Q: The target is tRNA-specific adenosine deaminase from the Bacteroidota/Chlorobiota group, with this sequence: MEQHHKFMRQALDCATQSLRTGDVPIGAVIVHEGRVIGKGWNQVEKLQDASAHAEIIAISSASDALQEKYLTASTLYVTIEPCTMCAGAIELARIPRVIFGAQEPKTGACGSIRSILGPESGPNASAREVYGGILEDECATLMKTFFQGLRHGSKEG

The starting minibinder is: MSEEKERLARRIIQAILILEFIAKGGKPYSDEEFDELEKEVMKAASGDDDDDEEVKKRLRKKGLKLYRKKRKEDGVDDDEADKDFEKVLKNFGF

Predicted complex (target, then binder):
Amino acid sequence: MEQHHKFMRQALDCATQSLRTGDVPIGAVIVHEGRVIGKGWNQVEKLQDASAHAEIIAISSASDALQEKYLTASTLYVTIEPCTMCAGAIELARIPRVIFGAQEPKTGACGSIRSILGPESGPNASAREVYGGILEDECATLMKTFFQGLRHGSKEG
Amino acid sequence: MSEEKERLARRIIQAILILEFIAKGGKPYSDEEFDELEKEVMKAASGDDDDDEEVKKRLRKKGLKLYRKKRKEDGVDDDEADKDFEKVLKNFGF
């Protein structure tokens, strides 16, 4: 629990970087042997790339650091529940543990709209340990505040 | 610096970035602008006072000052800047 909080705080620090470019503030880190080896943050707006999610960037970063395409001894920490695309990328990278902060009720694929990862996802799912709730309130508050700011800026009635 | 002070400082940085994105229509912060913002906020968090409420007050005051400065560059007066800043900080528990 306390070690998970440490790494989720680093994912939250990454999420702050998304704000520099007006991106939805989602961050991720990948941990291997107790060390962060990959970092990512949402850069959809920065890169004009709909797939430039925090998880995708963190996976690429970790694979580069290890010079390996599979992350079979790594844990992914992400501030918001992975969507379908990112759950698929996690599966392809063979990451065995995924820990997230807050649920994403509209697009979340790790328990919200569907469950692509974990034991109920079938025999071929790579991630066998998937759970959320780590620094949940902090992760959720950042997201809520960002979207409330967008509503205010659009002059809601 | 304590974990709570770092958390509070992060919230101020996030608040300013959110508000500047809205005000400027999504223009990015340069590395230099972000580094300066981070340095100023972390300096305010690292004072001798260990009382969390005093750190909050100091960080709130520093954040307002920094946000007013940025909004002046856009021709926005301090009263308008303050109203917007306070709404976001309320969500973050300041």

A: All structures and binding outcomes here are computed, not measured.

Q: What does L17Q, in the binder's first helix, do in round one?

A: The modelled interaction gets far weaker. Binder Leu17 rests against target Leu19, and with glutamine the binder has no reliable placement. A polar amide is probably a poor partner for that hydrophobic side chain. Leucine stays.

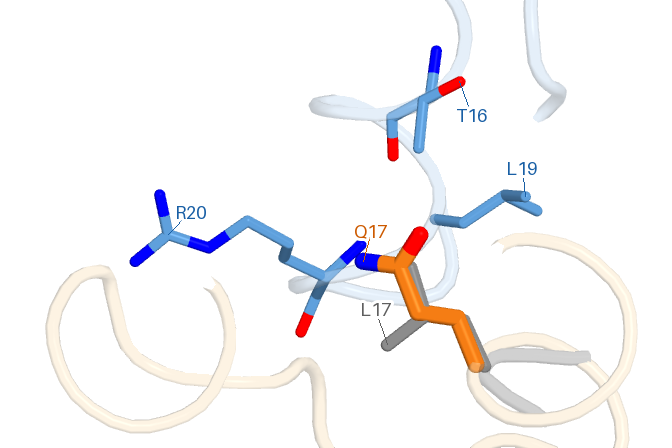
L17Q is overlaid on the earlier pose near target Thr16, Leu19 and Arg20, with the old side chain gray, the new one orange and target residues blue. The close-ups each come from a single predicted structure, whose polar contacts are dashed; the description keeps to bonds found in a majority of the models.

Q: What about F21Y, one helical turn along?

A: It ranks about the same. Both rings lie against target Gly22 and Leu150, and the added hydroxyl finds no new partner. The starting sequence remains the working design.

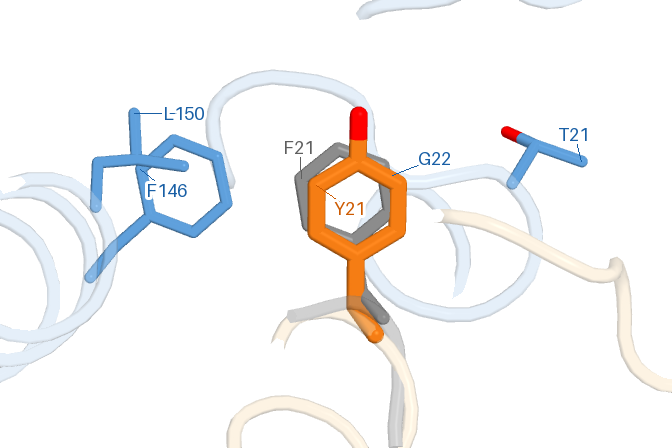
F21Y is shown with target Thr21, Gly22, Phe146 and Leu150.

Q: How does F34M fare in the second helix?

A: It ranks lower and is dropped. Binder Phe34 leans on target Gln17 and Arg20, while the methionine variant has no dependable pose. A flat ring may suit those long side chains better than a flexible one does.

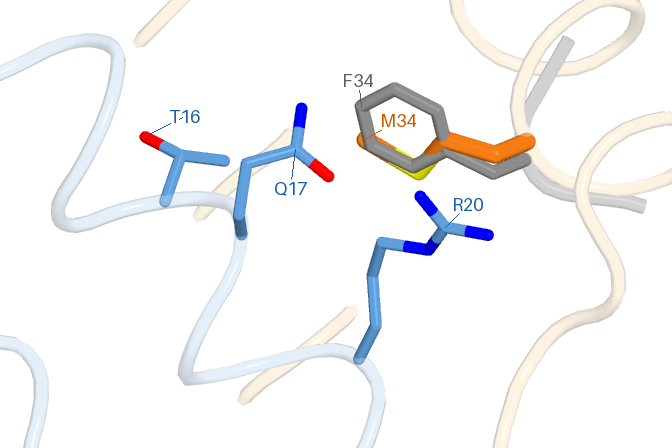
F34M is shown with target Thr16, Gln17 and Arg20.

Q: And R10Y+Q14R, both in the first helix?

A: The modelled interaction weakens sharply, so neither is kept. Binder Arg10 forms a salt bridge with target Asp13, though it lies near the like-charged Arg9. Binder Gln14 hydrogen-bonds to target Thr16 and nestles against Leu19 and Leu142. The variant cannot be placed with confidence. Losing the bridge or putting a charge among leucines could each hurt, but the pair does not separate them.

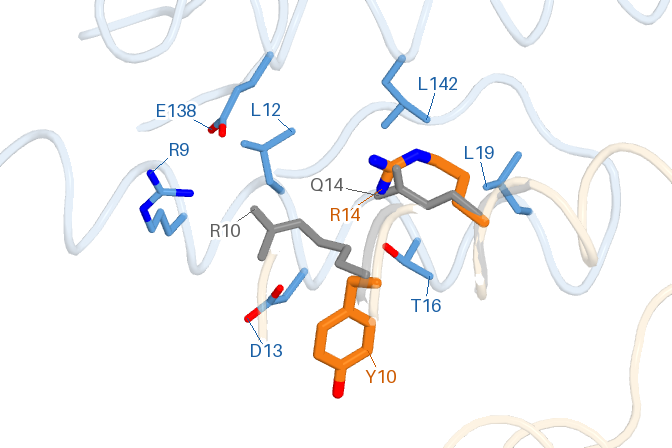
R10Y+Q14R is overlaid on the earlier pose with target Arg9, Leu12, Asp13, Thr16, Leu19, Glu138 and Leu142.

Q: What happens with R7K in the same helix?

A: It ranks far lower, and arginine stays. Binder Arg7 lies along target Glu138 and forms a salt bridge with it, whereas lysine leaves the pose uncertain. Since both are positive, arginine's reach and broad guanidinium group may be what matters.

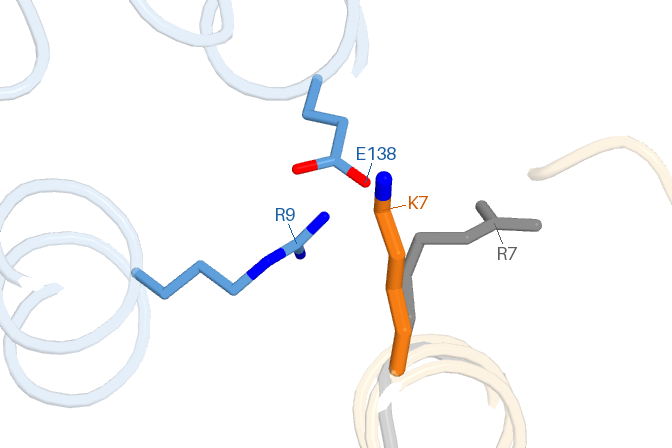
R7K is overlaid on the earlier pose near target Arg9 and Glu138.

Q: What does F21I do?

A: The modelled interaction gets much stronger, and this becomes the working design. Isoleucine keeps the contact with target Gly22 and trades Leu150 for Leu19 and Phe146. A compact, branched side chain seems to fit this hydrophobic patch better than either aromatic ring. The gain comes even though the binder's loop loses contacts, Pro28 with target Thr21 and Tyr29 with target Arg20.

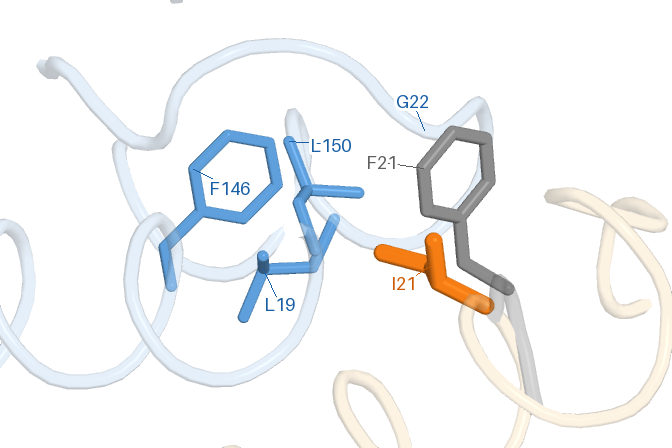
F21I is shown with target Leu19, Gly22, Phe146 and Leu150.

Q: How about P28L, in that loop?

A: The variant ranks far lower and is set aside. Neither proline nor leucine holds a steady target contact here, although binder Arg11 loses touch with target Thr141. The contacts do not readily explain so large a drop.

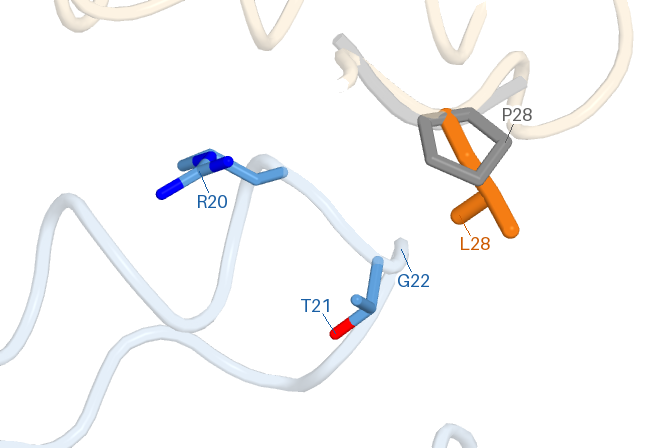
P28L is shown with target Arg20, Thr21 and Gly22.

Q: And I22H, at the end of the first helix?

A: It ranks higher and joins the working design. Like isoleucine, histidine sits against target Gly149, and it adds a hydrogen bond to the backbone of target Phe146. That bond could help, but so could the change in side-chain shape.

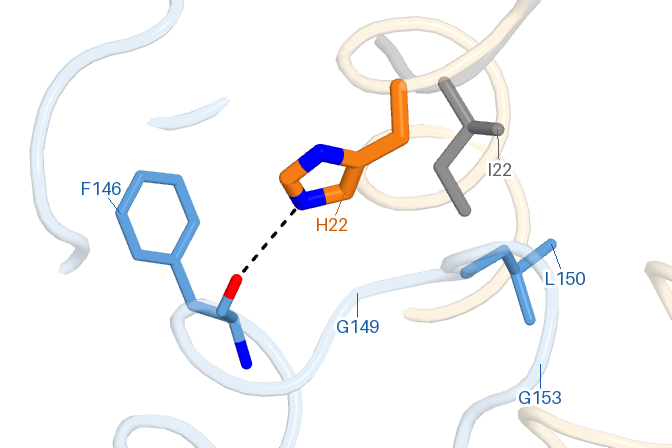
I22H is shown with target Phe146, Gly149, Leu150 and Gly153.

Q: What comes of R10V+L17W?

A: The modelled interaction is much weaker, and both are discarded. In the working design, binder Arg10 touches target Leu12 and forms salt bridges with Asp13 and Glu138, while valine only grazes Thr16. Tryptophan extends binder Leu17's contact with target Leu19 to Thr16 and Arg20.

Elsewhere, binder Asp35 gains a salt bridge to target Arg20, but binder Glu3 loses its bridge to target Arg9, which binder Arg7 now approaches. Disrupted charge pairing is a plausible cause, though tryptophan's bulk may contribute.

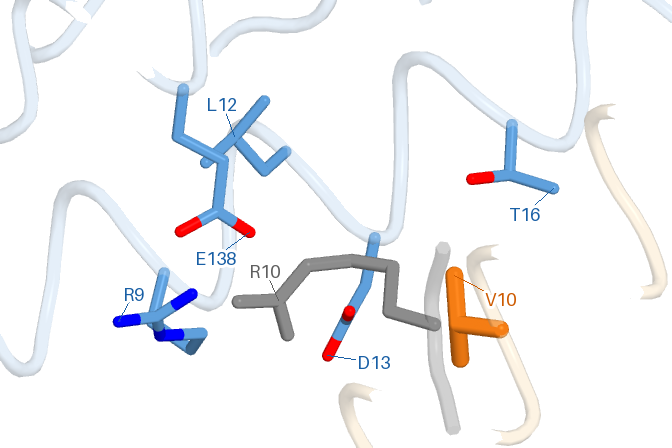
R10V is shown with target Arg9, Leu12, Asp13, Thr16 and Glu138.

Q: What about E3S+V88A, in the first and fourth helices?

A: Together they rank far lower, so neither is carried forward. Serine loses binder Glu3's salt bridge with target Arg9, and alanine loses binder Val88's faint contact with target Thr145. The bridge is the more obvious loss, but valine might also support the binder's fold.

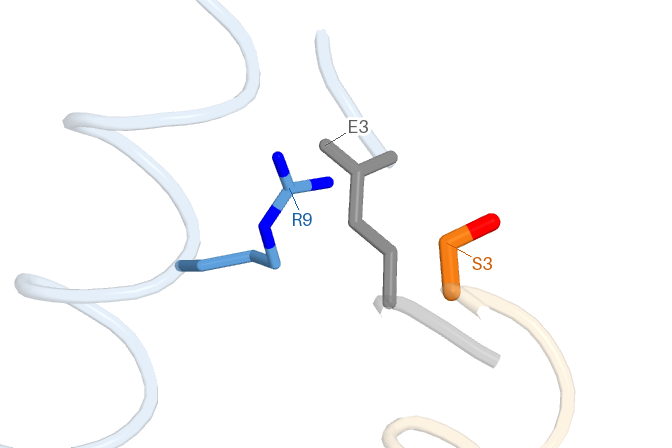
E3S is shown with target Arg9.

Q: And E3M alone?

A: The modelled interaction gets weaker, and glutamate stays. Methionine merely brushes target Arg9 and cannot pair with its charge. Binder Arg7 leaves target Glu138 and nears Arg9, binder Arg10 loses target Leu12 and Glu138, and binder Glu6 nears the like-charged target Asp13. Binder Lys87 does gain a hydrogen bond to target His152. Glu3 appears to keep the neighboring charges aligned.

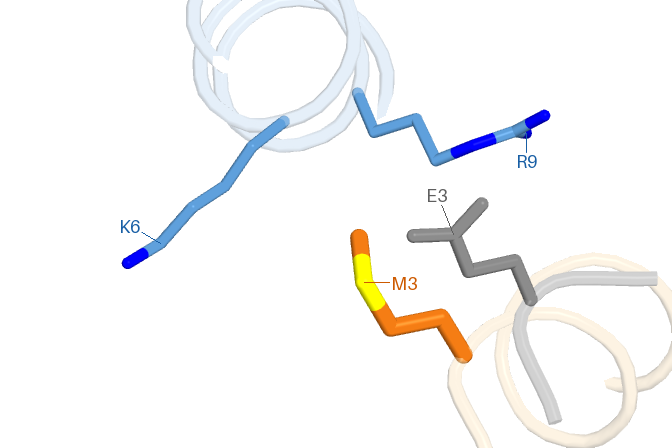
E3M is shown with target Lys6 and Arg9.

Q: What does R11Q do in the first helix?

A: This one ranks higher and enters the working design. Binder Arg11 rests against target Glu138 and Thr141, whereas glutamine hardly reaches Glu138. Meanwhile binder Phe92 gains contact with target Leu142. A shorter, neutral residue may let the fourth helix settle closer, or ease repulsion from binder Arg7 and Arg10.

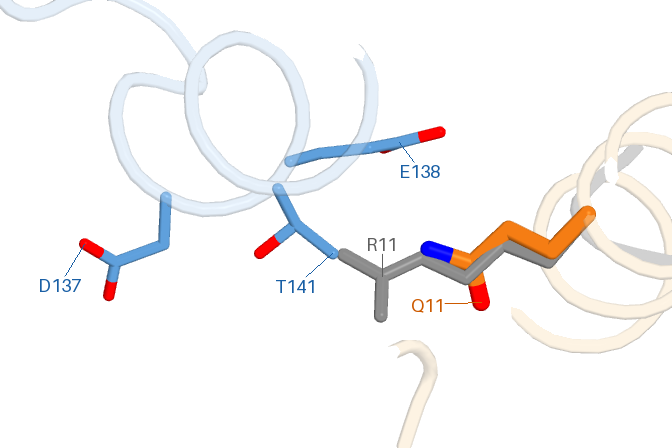
R11Q is shown with target Asp137, Glu138 and Thr141.

Q: How does H22M compare?

A: The modelled interaction is essentially unchanged, so histidine stays. Methionine keeps the contact with target Gly149 but loses the hydrogen bond to the Phe146 backbone. That bond therefore looks dispensable, and the earlier gain may owe more to replacing isoleucine, which branches close to the backbone.

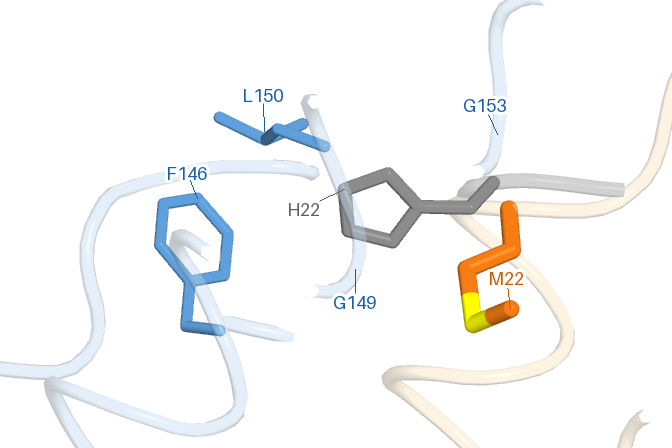
H22M is shown with target Phe146, Gly149, Leu150 and Gly153.

Q: What about L19A+P28L, in the binder's first helix and loop?

A: The modelled interaction gets stronger, and both go into the working design. Binder position 19 has no steady target contact as leucine or alanine. Binder Pro28 only skims target Arg20, while Leu28 settles against target Thr21. P28L alone ranked far lower earlier, so its effect seems to depend on context. Ala19 might give the loop room, but positions 11 and 22 have also changed since then, and neither substitution can take sole credit.

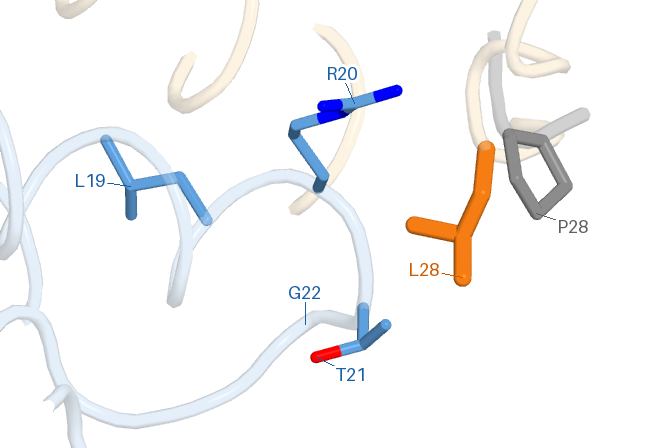
P28L is shown with target Leu19, Arg20, Thr21 and Gly22.

Q: And L28Q?

A: Its rank is about level, and leucine is retained. Glutamine lies against target Thr21 just as leucine does, suggesting that this contact does not need a hydrophobic tip.

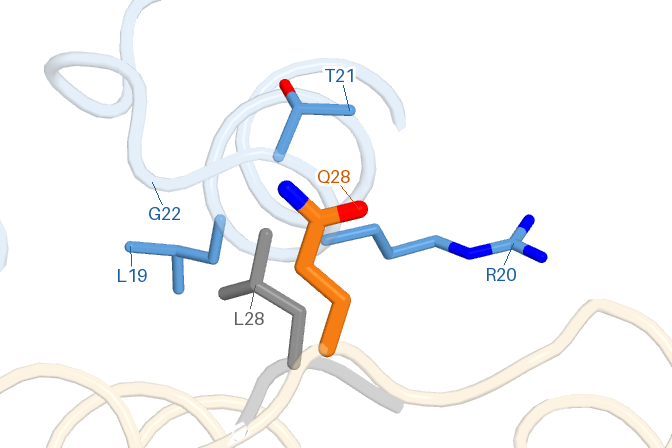
L28Q is shown with target Leu19, Arg20, Thr21 and Gly22.

Q: Which design comes out best overall?

A: The one carrying R11Q+L19A+F21I+I22H+P28L, which ranks far higher than the start and has a confidently predicted interface: MSEEKERLARQIIQAILIAEIHAKGGKLYSDEEFDELEKEVMKAASGDDDDDEEVKKRLRKKGLKLYRKKRKEDGVDDDEADKDFEKVLKNFGF

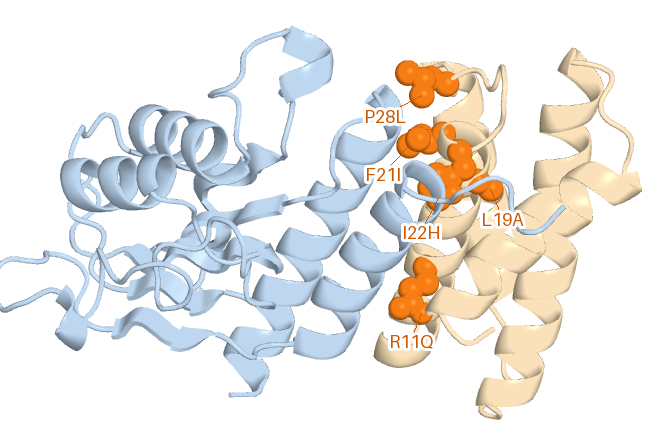
The final complex shows the target in pale blue, the binder in pale orange and the side chains that differ from the start as orange spheres.

Q: What does this target want from a binder?

A: The predictions favor a helix with charged residues at one end and hydrophobic ones farther along. At the charged end, binder Glu3 pairs with target Arg9, binder Arg7 meets target Glu138, and binder Arg10 bridges target Asp13 and Glu138. Neutral glutamine is preferred to arginine at binder position 11.

Farther along, binder Gln14 hydrogen-bonds to target Thr16 and joins Leu17, Ile18 and Ile21 around target Leu19, with the isoleucines also reaching target Phe146. Histidine or methionine suits binder position 22, and leucine or glutamine suits position 28 in the final background, which includes Ala19.

On the flanks, binder Asp31 and Phe34 engage target Arg20, binder Asn91 hydrogen-bonds to target Gln148, and binder Phe92 covers target Thr141, Leu142 and Thr145. Of these binder residues, only Phe34 is tested by substitution.

The predictions argue against removing the charge at binder position 3, or using lysine at 7, glutamine at 17, an aromatic ring at 21 or methionine at 34. Replacing Arg10 also looks risky, though that evidence comes only from paired substitutions.